User: The target is a glutaredoxin domain-containing protein from Bacillota: MNKVEIYSSDTCGYCQEAKSFFRENNVEYIEHNISKDMEARKELMKKGYMSVPVIVINEEEIVGFNKEKIASALNL
The starting binder is an antibody Fv: VH: QVQLVQSGAEVKKPGASVKVSCKASGYTSTLVLINWMRQAPGQGLEWMGYIQPADGDTTYADKFQGRVTFTLDTSISTAYMELSRLRSDDTAVYYCARFKLFDPEEQYWGQGTLVTVSS VL: DVVMTQSPLSLPVTLGQPASISCRSSQSLQIEPDRTLLHWYLQKPGQSPQLLIYLASKRLSGVPDRFSGSGSGTDFTLKISRVEAEDVGVYYCMQDIGGPLTFGQGTKLEIK

Predicted starting complex, target first:
């Protein structure tokens, strides 16, 4: 069972695509919406990321909705 | 529209500290970073770190950790960079730059502040 | 840290001729099929850096169309189709994929 987290924002189209991909593949995930959650935003920026989505799968951090890399990390 | 105006040139001796100011005008936004870069004479750009205006959190490049401090005075929309224990190889033009998070096309740079370190 | 390597470091060009500047990153900067976190700047003599191209290929508003950026992944090119006197300065590529922001060493463009 994979631990999946996504850092997202309200205006992020690729964030919506990533979440749809997770739902379509029955992947459970935790969403950190940086538009609504100041602490999530601080956490993301401390890591040095200036883009959303950032997707974390079992500690692997993937910048952007890189579908191939994400599917590989999930063994899909 | 958005302008970043930096303090004037400074001449310092080795071992001293310098504090450069960067005053922003013409904007309000919660999703920005104030970056600091430097450029030694005839050299390229080097990132020193950033401060988040929303809460004052800082990230420092490893090379400067322990010698640089970024601060804010939000009442006057001014960011500060203080570099301590100056060496001759700290001679550079120091820049502040406001980058909008997630919108890389929205950037504003200060005019630069020359800091000269000489004995 | 992502290492950015530019070539050439010095680029003398005849007015009206094309110029091409290469930038290579130590890891892929492409995060989505149409989004690559590579940006180009021009620093004119005596001025602060100014953004020209963002996301590898998008011109900032007001930048002449003689400037174009291309590339994805790790290899990037900035092209000037016909160099003008106002194009003199140092060109930098920069990445912001994560961690420290890093710049290429710069390419000094001069009219010969």
């Amino acid at each position: 069972m994979n631990k999946v987290e996504i850092y997202s924002s309200d205006t992020c189209g690729y964030c919506q695509e990533a979440k749809s991909f997770f739902r379509e593949n029955n992947v459970e995930y935790i969403e950190h919406n940086i538009s609504k959650d100041m602490e999530a935003r601080k956490e993301l920026m401390k890591k040095g990321y200036m883009s959303v989505p950032v997707i974390v799968i079992n500690e692997e951090e993937i910048v952007g909705f890189n579908k191939e890399k994400i599917a590989s990390a999930l063994n899909l | 529209q958005v302008q970043l105006v930096q303090s004037g040139a400074e001449v310092k001796k080795p071992g001293a500290s310098v504090k450069v100011s960067c005053k922003a005008s013409g904007y309000t936004s919660t999703l920005v970073l104030i970056n600091w870069m430097r450029q030694a004479p005839g050299q390229g750009l080097e990132w020193m770190g950033y401060i988040q205006p929303a809460d004052g959190d800082t990230t420092y490049a490893d090379k400067f950790q322990g010698r640089v401090t970024f601060t804010l005075d939000t009442s006057i929309s001014t960011a500060y960079m203080e570099l301590s224990r100056l060496r001759s190889d700290d001679t550079a033009v120091y820049y502040c730059a406001r980058f909008k998070l997630f919108d890389p096309e929205e950037q504003y740079w200060g005019q630069g502040t020359l800091v000269t370190v000489s004995s | 840290d992502v290492v950015m390597t530019q070539s050439p470091l010095s680029l003398p060009v005849t007015l009206g001729q094309p110029a091409s500047i290469s930038c290579r990153s130590s890891q892929s900067l492409q995060i989505e099929p149409d989004r690559t976190l590579l940006h180009w700047y021009l620093q004119k003599p005596g001025q602060s850096p100014q953004l020209l191209i963002y996301l590898a290929s998008k011109r900032l508003s007001g930048v002449p169309d003689r400037f174009s950026g291309s590339g994805s992944g790790t290899d990037f090119t900035l092209k000037i189709s016909r160099v003008e006197a106002e194009d003199v300065g140092v060109y930098y590529c920069m990445q912001d994929i994560g961690g420290p922001l890093t710049f290429g060493q710069g390419t000094k463009l001069e009219i010969k």
What does the site look like?

Reply: All structures and binding outcomes here are computed predictions, not measurements. H: and L: mark the binder's heavy and light chains, each numbered sequentially, and target residues have no prefix.

The heavy chain covers a helix bearing Arg41, Lys42 and Met45, along with the loop from Met50 to Val52. The light chain meets that loop at Gly48 and Val52, and extends to Tyr14 and the stretch from Val63 to Phe65. Each mutant is built on and compared with the incumbent, the best design so far.

User: After H:Leu31Asn, does binding go down?

Reply: No, predicted binding stays level. In CDR-H1, leucine rests against Arg41, whereas asparagine hydrogen-bonds to it. The backbone hydrogen bond between H:Phe102 and Met50 disappears, so gain and loss may cancel. The change is not kept.

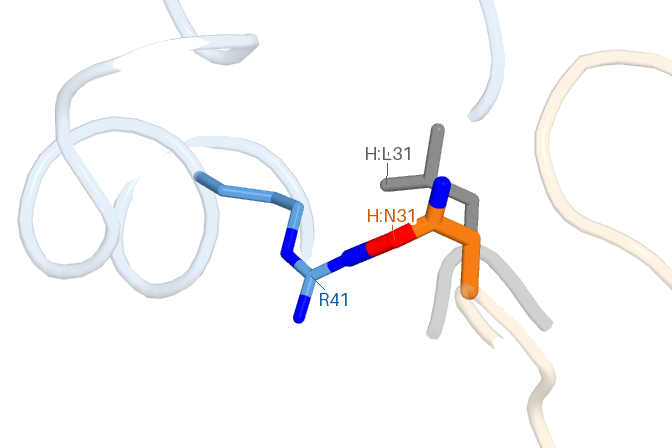
H:Leu31Asn beside Arg41, with the old side chain gray, the new one orange and the target blue. These views use one predicted model apiece and draw its polar contacts as dashes; only those that persist from model to model count as bonds in the text.

User: Does L:Arg35Lys give better affinity than the incumbent has?

Reply: No, far poorer predicted affinity. This CDR-L1 arginine hydrogen-bonds to the Val52 backbone, and with lysine the complex cannot be modelled reliably. Positive charge alone seems insufficient, so arginine stays.

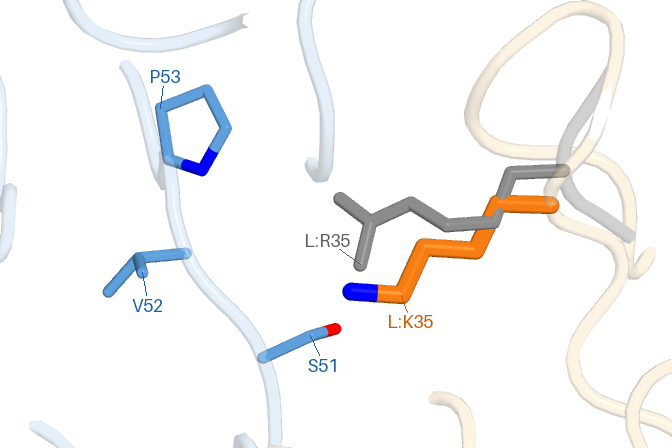
L:Arg35Lys with target Ser51, Val52 and Pro53.

User: Does the antibody bind better with L:Gln30Arg?

Reply: No, it is predicted to bind about the same. The CDR-L1 glutamine has no consistent target contact, and arginine only grazes Asn66, while H:Leu33 loses its packing against Met45. The position seems too peripheral to offer much, and the incumbent stands.

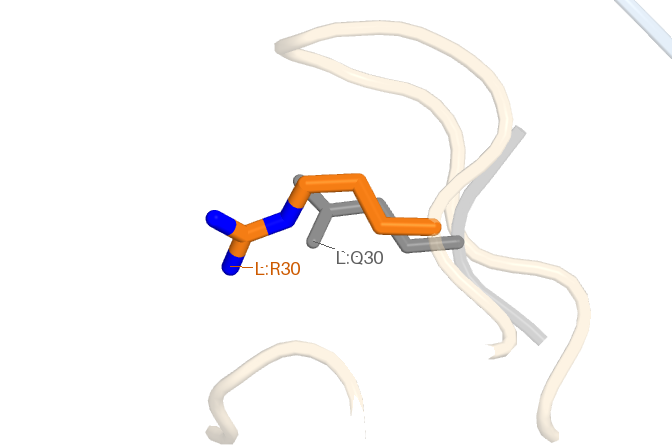
L:Gln30Arg, with no target residue near enough to draw.

User: Does L:Arg35Gln tend to improve or spoil binding?

Reply: It spoils predicted binding badly. The arginine that bonds to the Val52 backbone is gone, and no dependable pose emerges. Since lysine also fails, the site probably needs the reach and hydrogen-bond geometry of arginine's guanidinium group. The starting design remains the incumbent.

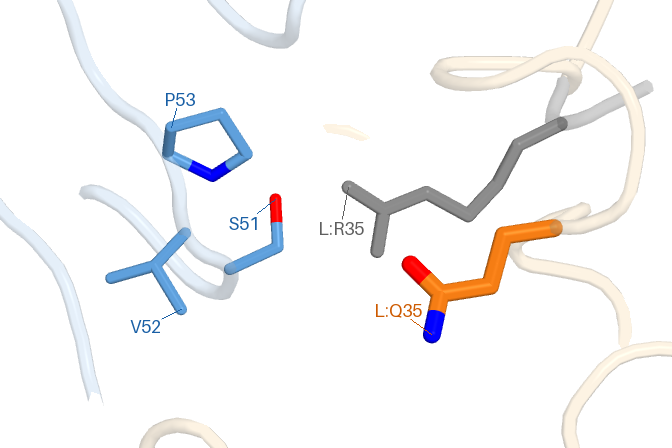
L:Arg35Gln with target Ser51, Val52 and Pro53.

User: Does binding survive L:Gly99Phe intact?

Reply: Yes, and it is predicted to improve. Phenylalanine keeps this CDR-L3 position's backbone hydrogen bond with Gly48 and adds packing against Met45, Gly48 and Met50. Flexible, nonpolar methionines suit an aromatic ring, which likely covers surface that glycine leaves bare.

The heavy chain adjusts: H:Gln52 trades Met45 packing for a hydrogen bond to Arg41, and H:Asp55 meets Met38, while H:Tyr50 and H:Phe102 lose their hydrogen bonds to the Met45 and Met50 backbones, respectively. This mutant becomes the incumbent.

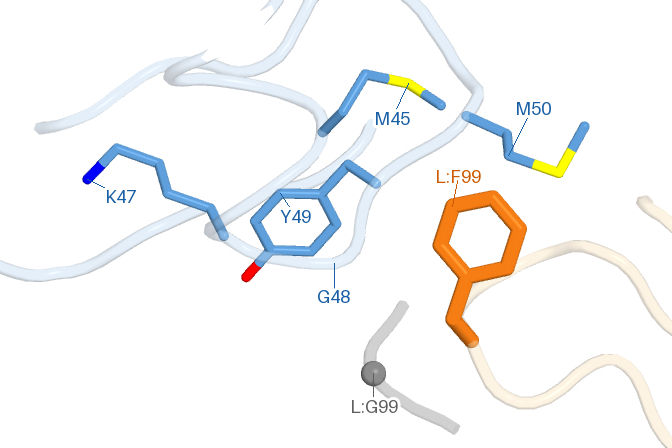
L:Gly99Phe with target Met45 and Lys47 through Met50.

User: So if I introduce H:Phe102Leu, does binding go down?

Reply: No, predicted binding goes up. In CDR-H3, leucine retains phenylalanine's contacts with Ile34, Ser51 and Val52 but gives up Met50. Arg41 gains a hydrogen bond from the H:Thr30 backbone and packing from H:Leu101. The smaller hydrophobic side chain may let the heavy chain settle against the helix. The change is carried forward.

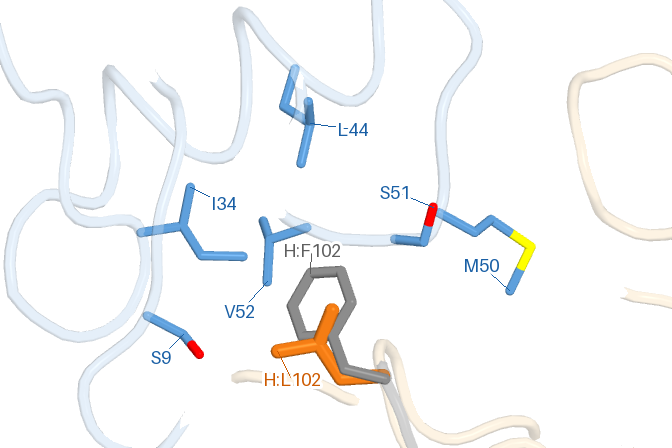
H:Phe102Leu among target residues including Ile34, Met50, Ser51 and Val52.

User: After L:Glu32Gly, is binding lower?

Reply: Yes, predicted binding falls sharply. The CDR-L1 glutamate lies against Tyr14, Gly64 and Phe65 and hydrogen-bonds to the Phe65 backbone, whereas glycine merely brushes Tyr14. Also lost are the H:Asp57 salt bridge to Lys46 and the packing of H:Leu101 on Met45 and L:Ile31 on Val63.

A new L:Asp34 backbone hydrogen bond to Tyr14 and L:Ile97 contact with Val63 do not compensate. Glutamate probably anchors the loop, and it stays.

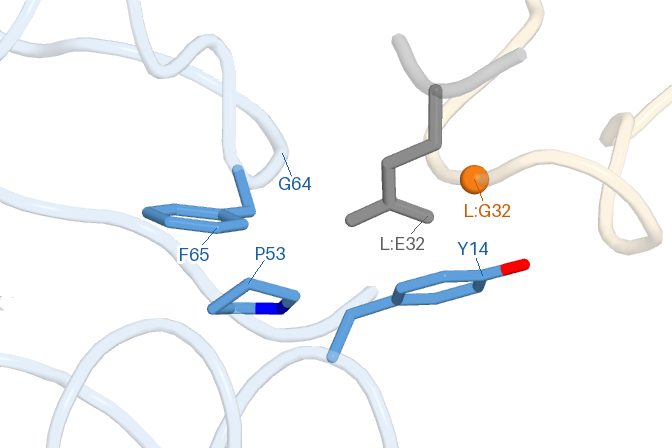
L:Glu32Gly with target Tyr14, Pro53, Gly64 and Phe65.

User: Do L:Glu32Ser and L:Asp34Trp together give better affinity than the incumbent has?

Reply: No, expected affinity is far poorer. The pair removes both the glutamate that bonds to Phe65 and the aspartate that bonds to Tyr14. The mutant has no trustworthy pose, so its contacts are unknown and neither change can be blamed alone. Both are dropped.

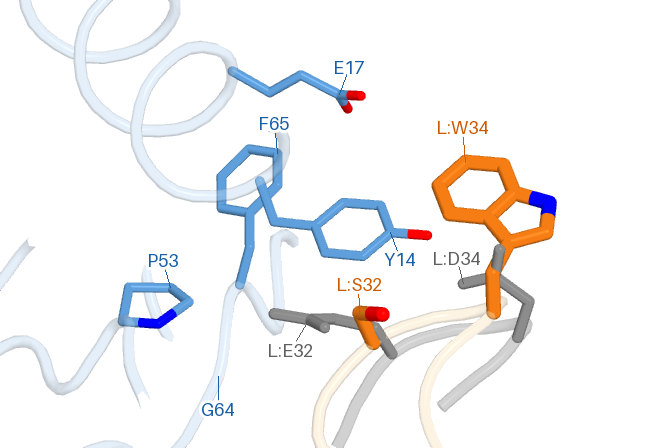
L:Glu32Ser and L:Asp34Trp with target Tyr14, Glu17, Pro53, Gly64 and Phe65.

User: Does the antibody bind better with L:Gly98Lys?

Reply: Yes, far better in the prediction. This CDR-L3 glycine hardly reaches Gly48, while lysine packs against Gly48 and Tyr49. Its long aliphatic stem can lie along an aromatic ring with the charged tip exposed, which may explain the gain. This mutant is the new incumbent.

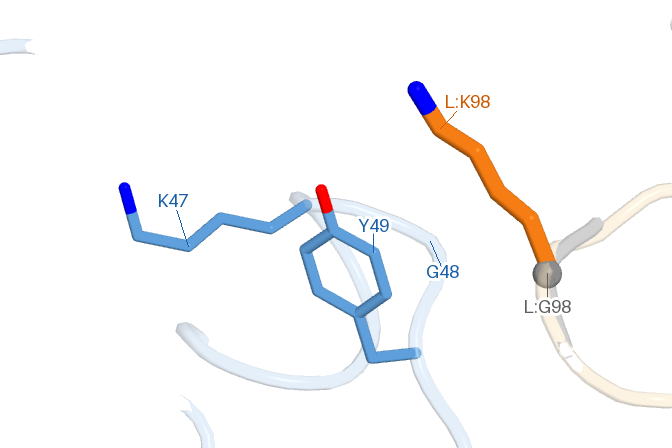
L:Gly98Lys with target Lys47, Gly48 and Tyr49.

User: Does combining H:Leu31Asn with H:Tyr50Leu tend to improve or spoil binding?

Reply: It improves computed binding. H:Asn31 again replaces packing on Arg41 with a hydrogen bond. In CDR-H2, H:Tyr50 rests on Met45, but leucine there makes no lasting target contact. Elsewhere, L:Asp96 gains packing against Met50.

The asparagine alone is about neutral in the starting design, but the background now differs and H:Tyr50Leu is not tested alone, so credit cannot be assigned. Both changes are kept.

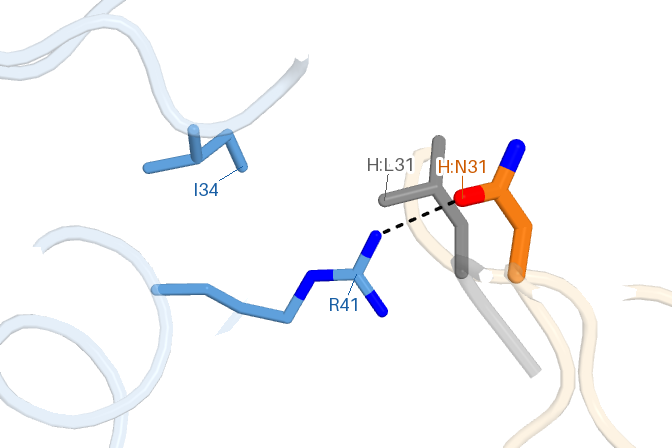
H:Leu31Asn with target Ile34 and Arg41.

User: Does binding survive L:Leu37Trp intact?

Reply: No, modelled binding weakens greatly. Tryptophan presses against Ser51, which this CDR-L1 leucine only skims. However, L:Glu32 stops packing on Gly64 and Phe65, and L:Arg35 loses its bond to Val52. The bulky ring seems to displace its neighbors, so leucine stays.

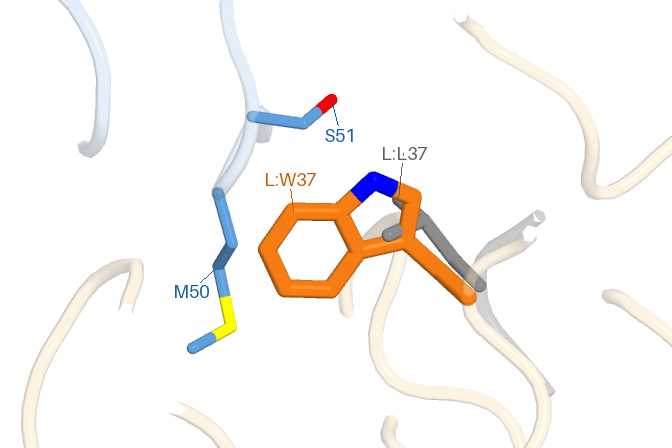
L:Leu37Trp near target Met50 and Ser51, with the old binder laid onto the new pose.

User: If I introduce H:Thr30Ser, does binding drop?

Reply: No, it is predicted to hold steady. Either residue at this CDR-H1 position hydrogen-bonds to Arg41 through its backbone, so threonine's extra methyl group appears unimportant. The incumbent is unchanged.

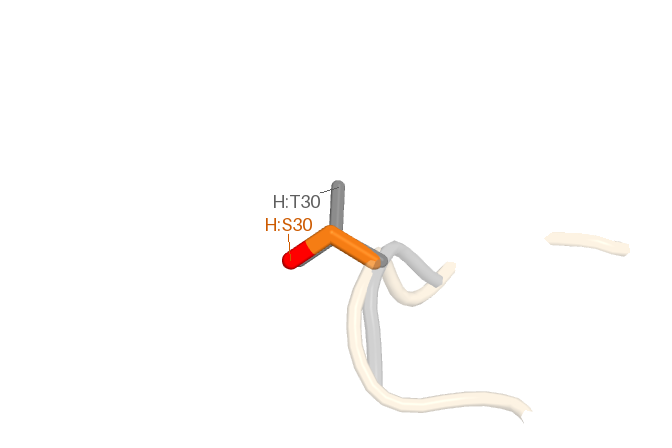
H:Thr30Ser, with no target residue close enough to show.

User: After H:Gln52Asp, does binding go down?

Reply: No, computed binding stays level. The CDR-H2 glutamine hydrogen-bonds to Arg41 and touches Met45, while aspartate forms a salt bridge with Arg41 and leaves Met45. H:Ala54 picks up Met38, but the H:Thr30 bond to Arg41 and the L:Asp96 contact with Met50 vanish. These losses may offset the charge pairing, and glutamine is retained.

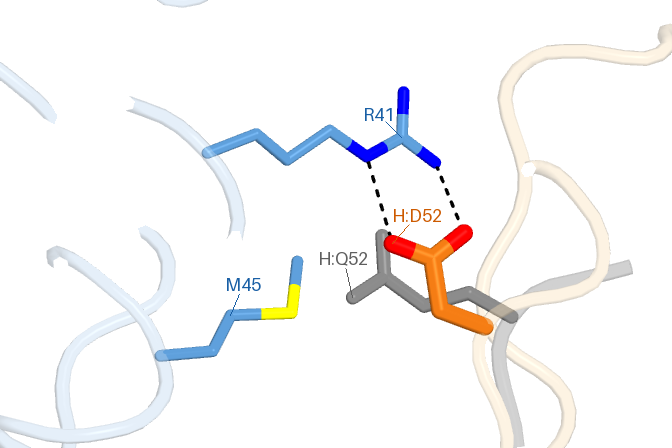
H:Gln52Asp with target Arg41 and Met45.

User: Does L:Asp34Tyr give better affinity than the incumbent has?

Reply: No, much poorer predicted affinity. Aspartate hydrogen-bonds to Tyr14, which the new tyrosine scarcely meets. CDR-L1 appears to shift: L:Ile31 gains Ser51 and Val52, and L:Glu32 gains Pro53 but loses Gly64 and its bond to Phe65. H:Leu102 also leaves Val52. A small hydrogen-bond acceptor probably fits here better than a large ring, and aspartate stays.

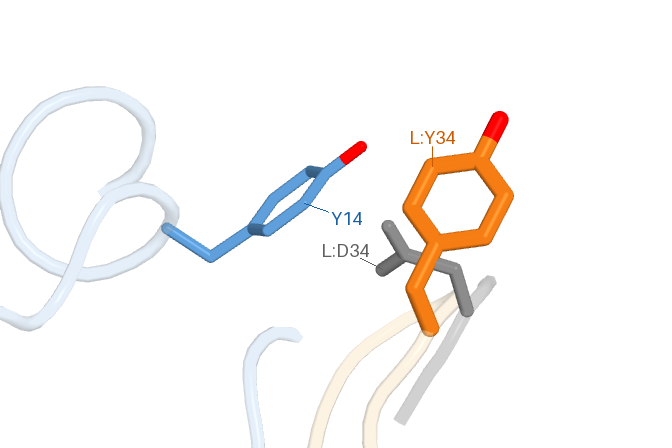
L:Asp34Tyr near target Tyr14, with the old binder laid onto the new pose.

User: Does the antibody bind better with H:Asp55Gln and L:Lys98Tyr?

Reply: No, it is expected to bind far worse. In the incumbent, H:Asp55 in CDR-H2 touches Met38 and forms a salt bridge with Lys42. L:Lys98 lies along Tyr49 and hydrogen-bonds to it and to the Lys47 backbone. The mutant cannot be placed with confidence, so either change or both could be responsible. Neither is kept.

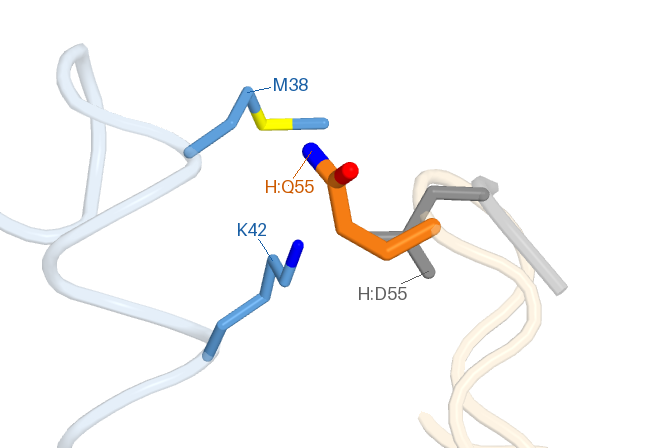
H:Asp55Gln with target Met38 and Lys42.

User: Does L:Glu32Trp tend to improve or spoil binding?

Reply: It spoils predicted binding. Tryptophan still packs against Tyr14 and Phe65 and adds Glu17, but lacks glutamate's Gly64 contact and bond to the Phe65 backbone. The hydrogen bonds from L:Asp34 to Tyr14 and L:Arg35 to Val52 also go. Retained packing may explain why the loss is milder than with glycine, yet bulk seems no substitute for the carboxylate. The incumbent stands.

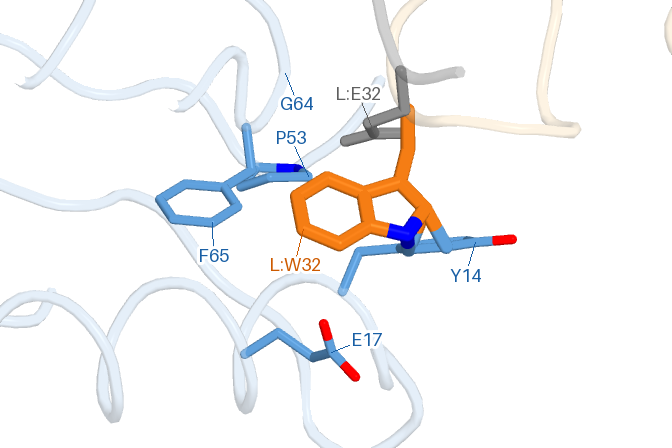
L:Glu32Trp with target Tyr14, Glu17, Pro53, Gly64 and Phe65.

User: Which design is best overall, and what does this target want from a binder?

Reply: The best carries H:Leu31Asn, H:Tyr50Leu, H:Phe102Leu, L:Gly98Lys and L:Gly99Phe. Its interface is confidently modelled, and it is predicted to bind far better than the start.

Its sequence is: VH: QVQLVQSGAEVKKPGASVKVSCKASGYTSTNVLINWMRQAPGQGLEWMGLIQPADGDTTYADKFQGRVTFTLDTSISTAYMELSRLRSDDTAVYYCARFKLLDPEEQYWGQGTLVTVSS VL: DVVMTQSPLSLPVTLGQPASISCRSSQSLQIEPDRTLLHWYLQKPGQSPQLLIYLASKRLSGVPDRFSGSGSGTDFTLKISRVEAEDVGVYYCMQDIKFPLTFGQGTKLEIK

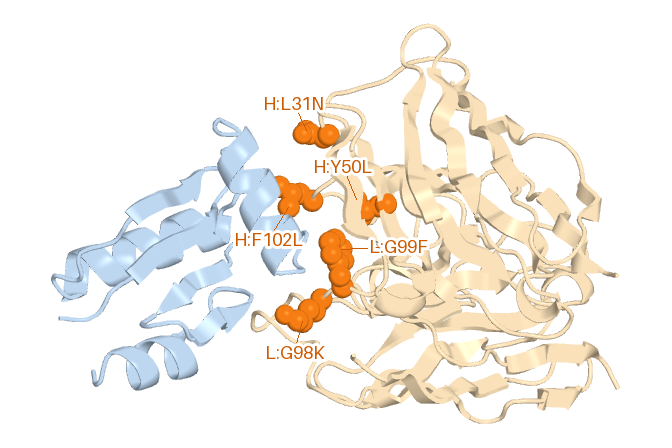
The whole final complex, with the target pale blue, the binder pale orange and side chains that differ from the start as orange spheres.

The predictions favor precise polar contacts from CDR-L1: L:Glu32 to the Phe65 backbone, L:Asp34 to Tyr14 and L:Arg35 to the Val52 backbone. In CDR-L3 they favor substantial side chains over glycine, with L:Lys98 along Tyr49 and aromatic L:Phe99 against Met45 and Met50.

On the heavy chain, they favor moderate hydrophobic size at H:Leu102, beside Ser51 and Val52, while H:Leu101 covers the methionines. Polar partners face the helix, with H:Asn31 and H:Gln52 at Arg41 and H:Asp55 at Lys42, though H:Asn31 shows a gain only alongside H:Tyr50Leu and H:Asp55 is never tested alone.

The predictions argue against replacing L:Arg35, even with lysine, stripping the side chain from L:Glu32, or putting large aromatics in place of L:Glu32, L:Asp34 or L:Leu37. They favor added packing where it leaves the CDR-L1 hydrogen bonds in place.